# Study Questions: Antibody Mutations Against a bAvd-like Domain-Containing Protein

Target, a bAvd-like domain-containing protein from Bacteria: MSSGSIPTVYVQWETFLHWLLDRTEGFPKRLRFTLTSRIDNRALDVFERLVEARYSRDKINLLSAINRDLEILRLLLRIAHDRRALDHRAFDHATVQIDTTGRMIGGWLRQQRQRSNTR

Starting antibody, VH then VL: VH: EVQLVESGGGLVQPGGSLRLSCAASGFTFNYKYMHWVRQAPGKGLEWVASISPSFGFTYYADSVKGRFTISADTSKNTAYLQMNSLRAEDTAVYYCARQGDFESPLPFGYWGQGTLVTVSS VL: DIQMTQSPSSLSASVGDRVTITCRASQSIDDFLAWYQQKPGKAPKLLIYSASSLQSGVPSRFSGSRSGTDFTLTISSLQPEDFATYYCQQGWVDPLTFGQGTKVEIK

The two are predicted to dock like this:
């Protein structure tokens, strides 16, 4: 039974994570311990929760936490864009990739809640 | 230029084993998901397995779970499909595919030429 | 599993015709749909991703659209090199699934 795992969300997030870490590596040094670290940590937290979700029977709390992390990451990346650490194209790309991930997580969460209701 | 070259196909008896290889070039192999997709003669496409080469995470179609093993050797830029307990319905052309580019990673963006596996008495 | 149902299974058309192929998902897949072209003896080639986005190097006569769970591939003016089999594929949940294919033949 593989209905609790969506390989496409792992492809999506792993690809975005590599791209994002490359971008934040280029942020100004003055942002390193504030904005950069917060963005990197949020993106890595999403990855860690996705890894944990591979092995957990109760995924609802993990998926909900990912949704919250994605929301915060959107805001942090907006701040990075406002401070010119990300140009317009990079910010647009990040927004699309986070939104794509969010739609996948939302669909997965809905599926998990339906299973919980029928058990 | 992204290139994927499959090898290892052939004729095998039911219950037998084969190992397919997919030699990759033209990209950073570690960061790209690799897939196997098969096509029975005169039929449509069926996803078989996927792997993340960096982390070794694997995914299988129910029809092959427990019989097939996908793997990757990042030092050789090569993905593998070990096929055990082969059945007549496993007869197909097996394609290696790579994920899409970073803007659109979800589809099967690049494909090899395929290698034929025939399972017959 | 999500079933992807293509129609028609085959069609005959002349060079210059407008061709439309439909793919229906058995449940919502958002816009996580790709279209592929496959010529005899060749591997599939990605045409459209995310339902309507054109892959680099693909001619602009190809386009994709979505209405709910119905997806359409359109070839605005069929060329000789477009006679092939076309597949849709959902990328929403495992197992990843393809439509059964639509063969486009010379009339």
């Amino acid at each position: 039974m593989s209905s609790g795992s969506i390989p496409t969300v792992y492809v999506q997030w792993e690809t975005f994570l590599h791209w994002l870490l490359d971008r934040t590596e280029g942020f100004p040094k003055r942002l390193r311990f504030t904005l950069t670290s917060r963005i990197d940590n949020r993106a890595l937290d999403v990855f860690e929760r996705l890894v944990e979700a591979r092995y957990s029977r109760d995924k609802i709390n993990l998926l909900s936490a990912i949704n919250r992390d994605l929301e915060i990451l959107r805001l942090l990346l907006r701040i990075a864009h406002d401070r010119r650490a990300l140009d317009h194209r990079a910010f647009d790309h990040a927004t699309v990739q986070i939104d794509t991930t969010g739609r996948m997580i939302g669909g997965w969460l809905r599926q998990q809640r339906q299973r919980s209701n029928t058990r | 230029e992204v290139q994927l070259v499959e090898s290892g196909g052939g004729l095998v008896q039911p219950g037998g084993s084969l190992r397919l290889s997919c030699a990759a070039s033209g990209f950073t192999f570690n960061y790209k998901y690799m897939h196997w997709v098969r096509q029975a003669p005169g039929k449509g496409l069926e996803w078989v397995a996927s792997i993340s080469p960096s982390f070794g995470f694997t995914y299988y179609a129910d029809s092959v779970k427990g019989r097939f093993t996908i793997s990757a050797d990042t030092s050789k830029n090569t993905a593998y499909l070990q096929m055990n307990s082969l059945r007549a319905e496993d007869t197909a052309v097996y394609y290696c595919a790579r994920q899409g580019d970073f803007e659109s990673p979800l589809p099967f963006g690049y494909w090899g030429q395929g290698t034929l596996v025939t399972v017959s008495s | 599993d999500i079933q992807m149902t293509q129609s028609p299974s085959s069609l005959s058309a002349s060079v210059g015709d407008r061709v439309t192929i439909t793919c229906r998902a058995s449940q919502s897949i958002d816009d996580f749909l790709a279209w592929y072209q496959q010529k005899p003896g060749k591997a599939p080639k990605l045409l459209i991703y995310s339902a309507s986005s054109l892959q680099s190097g693909v001619p602009s006569r190809f386009s994709g659209s979505r209405s709910g769970t119905d997806f359409t591939l359109t070839i605005s003016s069929l060329q000789p090199e477009d006679f092939a089999t076309y597949y849709c594929q959902q990328g929403w949940v495992d197992p990843l699934t393809f439509g059964q294919g639509t063969k486009v033949e010379i009339k």

Nobody has made or tested any antibody described here; the structures and the effects on binding are all computed predictions. Residues are numbered sequentially along each chain.

## 1. VH Tyr33Leu

Problem: Tyr33 lies in CDR-H1 of VH. It packs against target Tyr10, Val11 and Glu14, and also hydrogen-bonds to Glu14. Predict the consequence of Tyr33Leu for target engagement.

Solution: Probably much weaker engagement, so the working design keeps Tyr33. The model finds no trustworthy placement for this variant, which leaves no new contacts to read. A likely reason is that leucine, with no polar group on its side chain, cannot replace the hydrogen bond to Glu14.

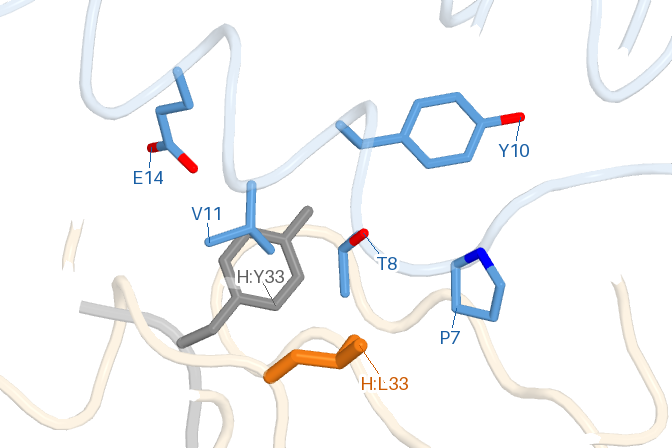
Close-up of VH Tyr33Leu, with the old side chain gray, the new one orange, and target Pro7, Thr8, Tyr10, Val11 and Glu14 blue. Only one of the repeated predictions is pictured each time, with dashes for its possible hydrogen bonds; the description keeps to bonds found in a majority of the models.

## 2. VH Pro105Leu

Problem: Pro105, in CDR-H3 of VH, packs against target Thr15. Tell me plainly whether Pro105Leu helps or harms the binder's predicted binding.

Solution: It harms, by prediction, and Pro105 stays. Yet Leu105 still packs against Thr15 and adds Gln12. Nearby, VH Tyr59 gains Ile6 and VH Phe102 gains Thr15 and Phe16, while VH Leu106 loses Gln12. The contact list does not explain the loss; perhaps the loop misses proline's stiffness.

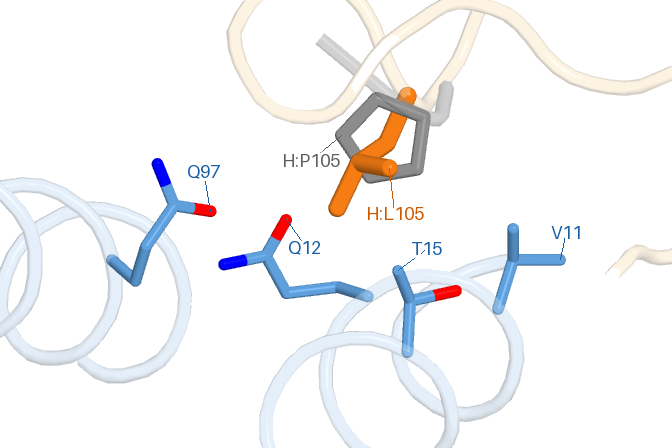
Close-up of VH Pro105Leu, with target Val11, Gln12, Thr15 and Gln97.

## 3. VL Phe32Trp

Problem: Phe32 is in CDR-L1 of VL, packed against target Thr100, Arg103 and Met104. Explain how Phe32Trp changes predicted binding to the target.

Solution: It is expected to erode binding badly, and the mutation is dropped. Once more the model gives no reliable placement, so the new contacts are unknown. Tryptophan is also aromatic but larger than phenylalanine, so the likeliest problem is bulk.

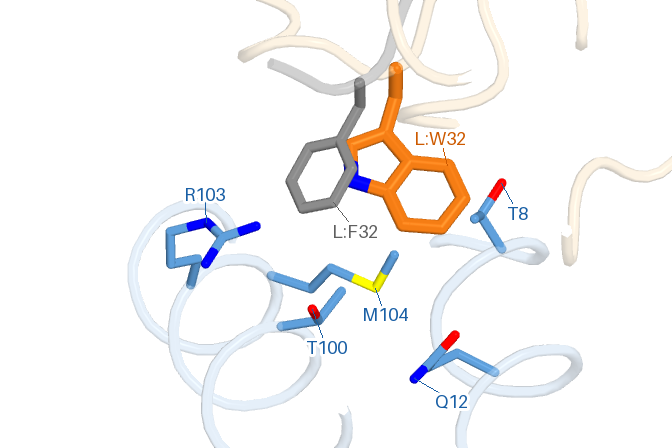
Close-up of VL Phe32Trp, with target Thr8, Gln12, Thr100, Arg103 and Met104.

## 4. VH Leu106Ala

Problem: Leu106, in CDR-H3 of VH, packs against target Thr8, Gln12 and Met104. Is the Leu106Ala variant a stronger binder?

Solution: No, it is predicted to be a much weaker one, and Leu106 remains. Ala106 holds no lasting contact with the target. VH Phe57 loses Arg54 and VH Pro105 loses Thr15; a backbone hydrogen bond from VH Thr58 to Arg54, and packing of VH Phe102 on Thr15 and Phe16, do not make up for this. Alanine is probably too small to fill leucine's place.

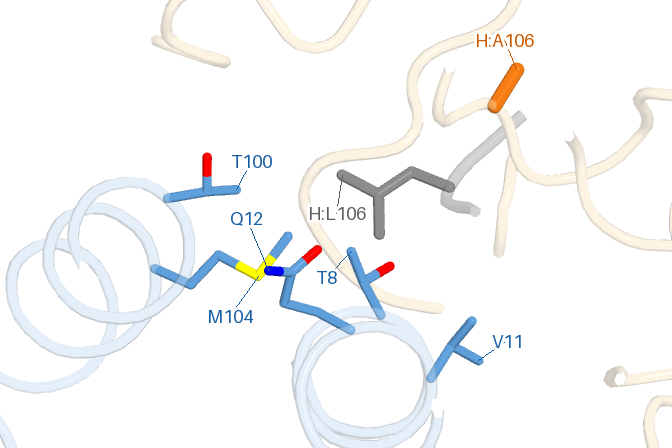
Close-up of VH Leu106Ala, with target Thr8, Val11, Gln12, Thr100 and Met104.

## 5. VH Phe102Val

Problem: Phe102 also belongs to CDR-H3 of VH, where it packs against target Trp19 and His93. Predict the consequence of Phe102Val for target engagement.

Solution: Probably stronger engagement, so Val102 enters the working design. Val102 keeps His93 and exchanges Trp19 for Thr15. The number of neighbors hardly changes, so the contacts explain little; a smaller nonpolar side chain may simply fit better here.

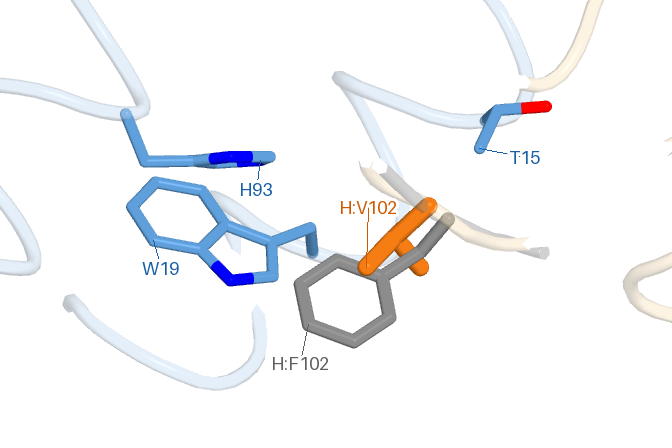
Close-up of VH Phe102Val, with target Thr15, Trp19 and His93.

## 6. VL Pro95Gly

Problem: Pro95 sits in CDR-L3 of VL and makes no lasting contact with the target. Tell me plainly whether Pro95Gly helps or harms the binder's predicted binding.

Solution: It helps, by prediction, and Gly95 is carried forward alongside Val102. Gly95 forms a backbone-to-backbone hydrogen bond with target Ile6. VH Trp47 also comes to pack against Ile6, and VL Val93 against Met104. Glycine is more flexible than proline, which may let the loop settle closer to the target's backbone.

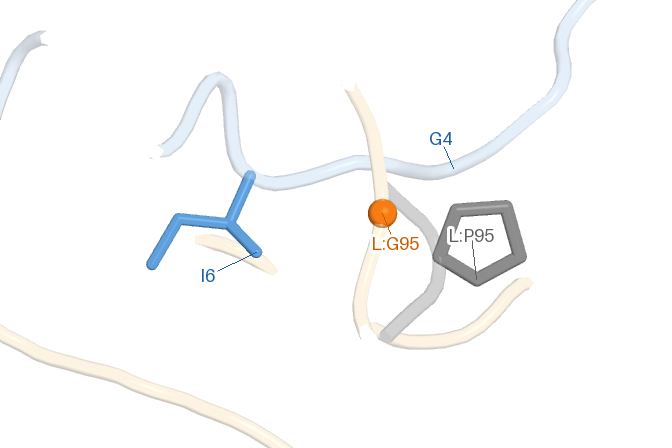
Close-up of VL Pro95Gly, with target Gly4 and Ile6.

## 7. VL Trp92Phe

Problem: Trp92, in CDR-L3 of VL, packs against target Arg103, Met104 and Gly107, while its backbone hydrogen-bonds to Thr8. Explain how Trp92Phe changes predicted binding to the target.

Solution: It is expected to leave binding about as it is, and the working design retains Trp92. Phe92 keeps the backbone hydrogen bond and the packing on Gly107 but gives up Arg103 and Met104. Those losses carry no visible cost, perhaps because phenylalanine is still a large aromatic group.

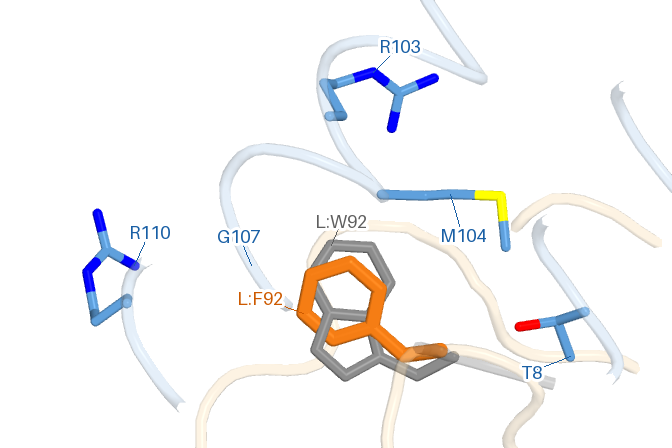
Close-up of VL Trp92Phe, with target Thr8, Arg103, Met104, Gly107 and Arg110.

## 8. VH Gln99Asn

Problem: Gln99, in CDR-H3 of VH, packs against target Val11 and hydrogen-bonds to Thr15. Is the Gln99Asn variant a stronger binder?

Solution: No, it is predicted to be a weaker binder, and Gln99 stays. Asn99 itself shows the same two contacts. Around it, VH Val102 loses Thr15 and VH Pro105 gains Gln12. Asparagine carries the same amide on a shorter side chain, so a less comfortable reach is possible, though the contacts alone do not settle it.

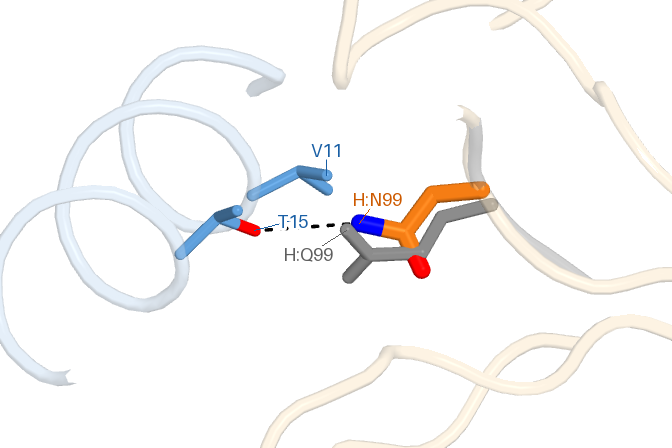
Close-up of VH Gln99Asn, with target Val11 and Thr15.

## 9. VH Ser50Gly

Problem: Ser50 is in CDR-H2 of VH and only grazes target Ile6. Predict the consequence of Ser50Gly for target engagement.

Solution: Probably no real change in engagement, and Ser50 is kept. Gly50 has no lasting contact with the target. Elsewhere, VH Val102 picks up Trp19, and VL Val93 trades its packing on Met104 for a backbone-to-backbone hydrogen bond with Thr8. Ser50 contributed little contact, so there was probably little to lose.

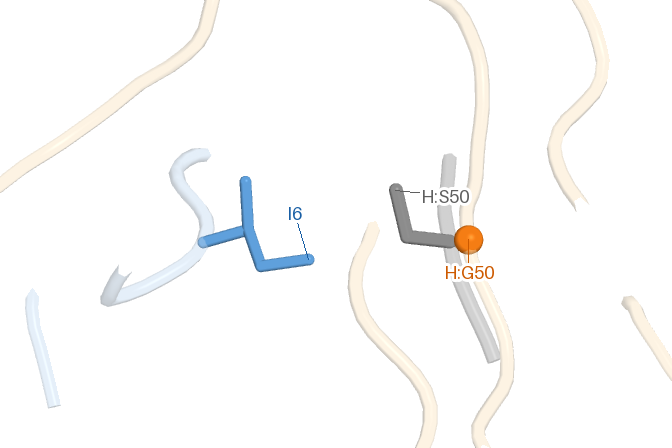
Close-up of VH Ser50Gly, with target Ile6.

## 10. VH Tyr31Ile with VH Pro105Tyr

Problem: Two VH mutations arrive together. Tyr31, in CDR-H1, packs against target His18; Pro105, in CDR-H3, packs against target Thr15. Tell me plainly whether Tyr31Ile plus Pro105Tyr helps or harms the binder's predicted binding.

Solution: The pair does large harm, by prediction, and neither mutation is adopted. Ile31 still packs on His18. Tyr105 leaves Thr15 for Gln12 and Thr100, the backbone hydrogen bond from VH Glu103 to Gln97 disappears, and VH Leu106 loses Thr8 and Val11. The disturbance around CDR-H3 makes the bulky tyrosine a suspect, but this variant cannot separate the two effects.

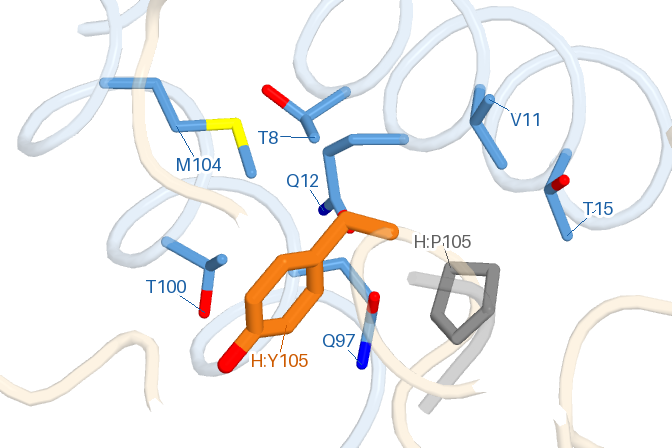
Close-up of VH Pro105Tyr, with target Thr8, Val11, Gln12, Thr15, Gln97, Thr100 and Met104.

## 11. VH Tyr31Ser

Problem: Now Tyr31 in CDR-H1 of VH, the neighbor of target His18, changes alone. Explain how Tyr31Ser changes predicted binding to the target.

Solution: It should leave binding much as it is, and Tyr31 stays in the working design. Ser31 still packs against His18. Since a small polar residue does about as well, tyrosine's ring is probably not essential here.

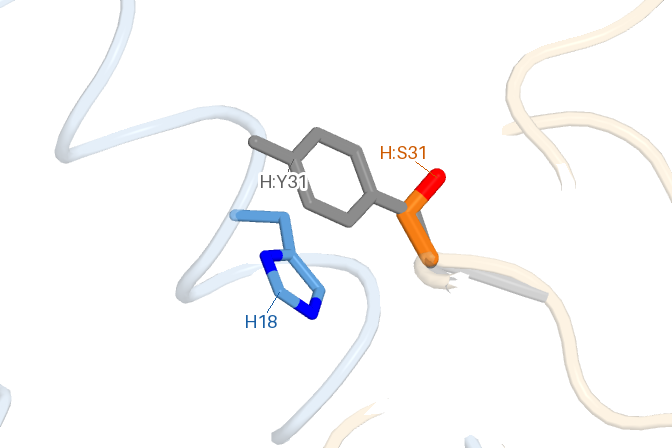
Close-up of VH Tyr31Ser, with target His18.

## 12. VL Phe32Leu

Problem: Return to Phe32 in CDR-L1 of VL, packed on target Thr100, Arg103 and Met104. Is the Phe32Leu variant a stronger binder?

Solution: No, it is predicted to bind about as well, and Phe32 is retained. Leu32 keeps Thr100 and Met104 but not Arg103, and the salt bridge between VL Asp31 and Arg103 is lost too. Why that loss costs nothing visible is unclear. Beside the tryptophan result, this suggests that the site needs a nonpolar group of limited size, not necessarily an aromatic one.

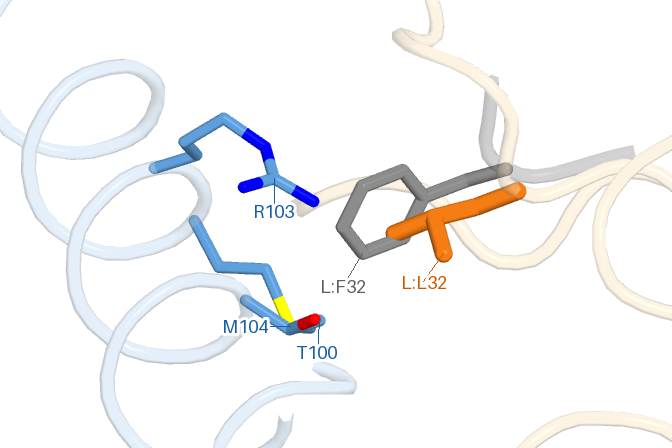
Close-up of VL Phe32Leu, with target Thr100, Arg103 and Met104.

## 13. VH Leu106Lys

Problem: In the current working design, Leu106 of CDR-H3 in VH packs against target Thr8, Val11, Gln12 and Met104. Predict the consequence of Leu106Lys for target engagement.

Solution: Probably weaker engagement, and Leu106 stays. Lys106 keeps no lasting contact with the target, and VH Pro105 loses Thr15. Lysine is long enough but charged, which probably suits a partly nonpolar site poorly.

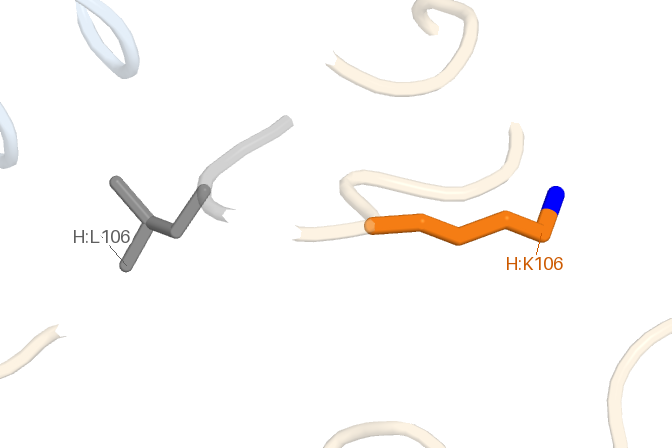
Close-up of VH Leu106Lys, with the old binder laid onto the new pose; no target residue is close enough to be drawn.

## 14. VH Tyr31Arg with VL Leu96Phe

Problem: Another pair, one mutation per chain. Tyr31 in CDR-H1 of VH packs against target His18, and Leu96 in CDR-L3 of VL packs against target Ile6 and Thr8. Tell me plainly whether Tyr31Arg plus Leu96Phe helps or harms the binder's predicted binding.

Solution: The pair helps, by prediction, and both mutations join the working design. Arg31 still packs on His18 and adds a salt bridge with Asp22. Phe96 keeps Ile6 and Thr8, while VL Val93 gains a backbone-to-backbone hydrogen bond with Thr8. Opposite charges meeting at Asp22 offer a plausible reason, but the two mutations were never separated, so the credit stays shared.

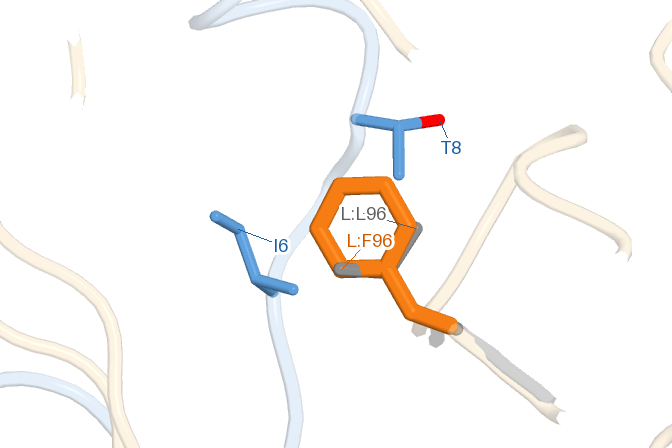
Close-up of VL Leu96Phe, with target Ile6 and Thr8.

## 15. VH Pro105Gly

Problem: Pro105 in CDR-H3 of VH now packs against target Gln12 and Thr15. Explain how Pro105Gly changes predicted binding to the target.

Solution: It is expected to erode binding, and Pro105 remains. Gly105 has only a marginal touch on Val11, and VH Val102 loses Thr15. Glycine lacks both proline's side chain and its stiffness, and either lack could matter.

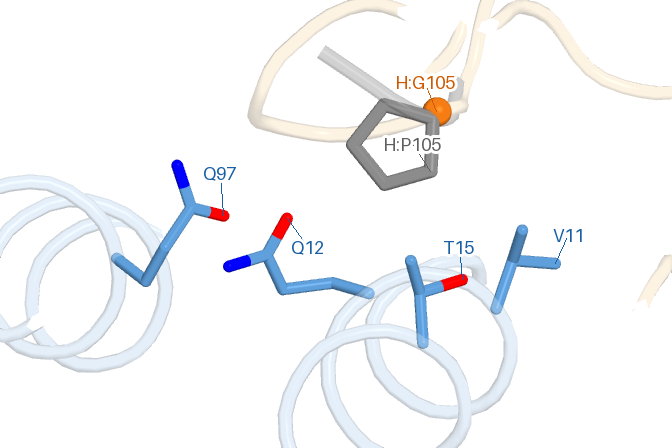
Close-up of VH Pro105Gly, with target Val11, Gln12, Thr15 and Gln97.

## 16. VH Thr58Ser

Problem: Thr58, in CDR-H2 of VH, makes no lasting contact with the target. Is the Thr58Ser variant a stronger binder?

Solution: No, it is predicted to bind about as well, so Thr58 stays. Ser58 makes no lasting contact either, although VH Tyr59 gains packing on Tyr10. The swap is small, polar for polar, at a position that seems to matter little.

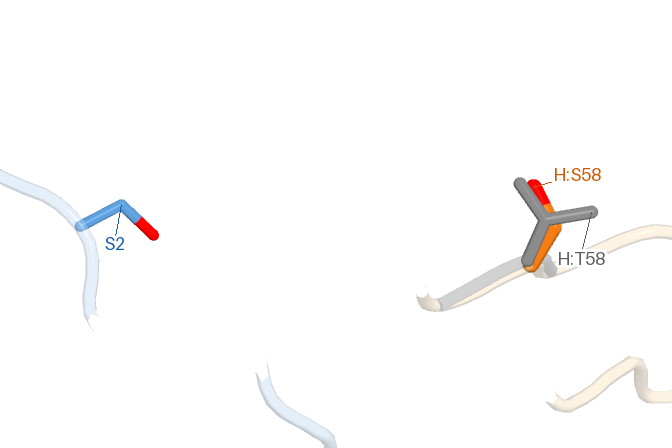
Close-up of VH Thr58Ser, with target Ser2.

## The best design and what this target wants

The overall best is the working design after variant 14, with VH Tyr31Arg and Phe102Val and VL Pro95Gly and Leu96Phe. It is predicted to bind far better than the start.

Best design, VH then VL: VH: EVQLVESGGGLVQPGGSLRLSCAASGFTFNRKYMHWVRQAPGKGLEWVASISPSFGFTYYADSVKGRFTISADTSKNTAYLQMNSLRAEDTAVYYCARQGDVESPLPFGYWGQGTLVTVSS VL: DIQMTQSPSSLSASVGDRVTITCRASQSIDDFLAWYQQKPGKAPKLLIYSASSLQSGVPSRFSGSRSGTDFTLTISSLQPEDFATYYCQQGWVDGFTFGQGTKVEIK

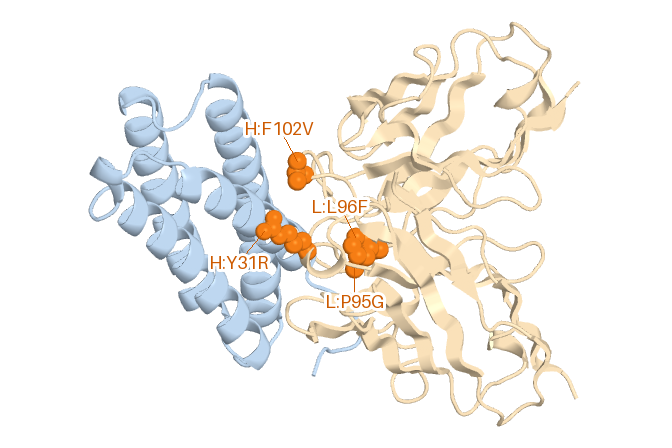
The whole final complex, with the target pale blue, the binder pale orange, and the side chains that differ from the start as orange spheres.

The predictions favor a CDR-H3 that keeps Leu106 against target Thr8, Val11 and Met104; alanine and lysine both fail there. They favor Pro105 over leucine or glycine, Gln99 over asparagine, and Val102 over phenylalanine. In CDR-H1, Tyr33 should keep its packing and its hydrogen bond to Glu14.

In VL, position 32 accepts phenylalanine or leucine but not bulky tryptophan, and position 92 accepts tryptophan or phenylalanine. Gly95 is favored over proline, beside the target's Ile6. Arg31 in VH and Phe96 in VL are favored only as a pair; serine in place of Tyr31 changes little. VH positions 50 and 58 offer little leverage through the changes tried.

Avoid, then, shrinking or charging position 106, replacing Pro105, and overfilling the site of VL Phe32.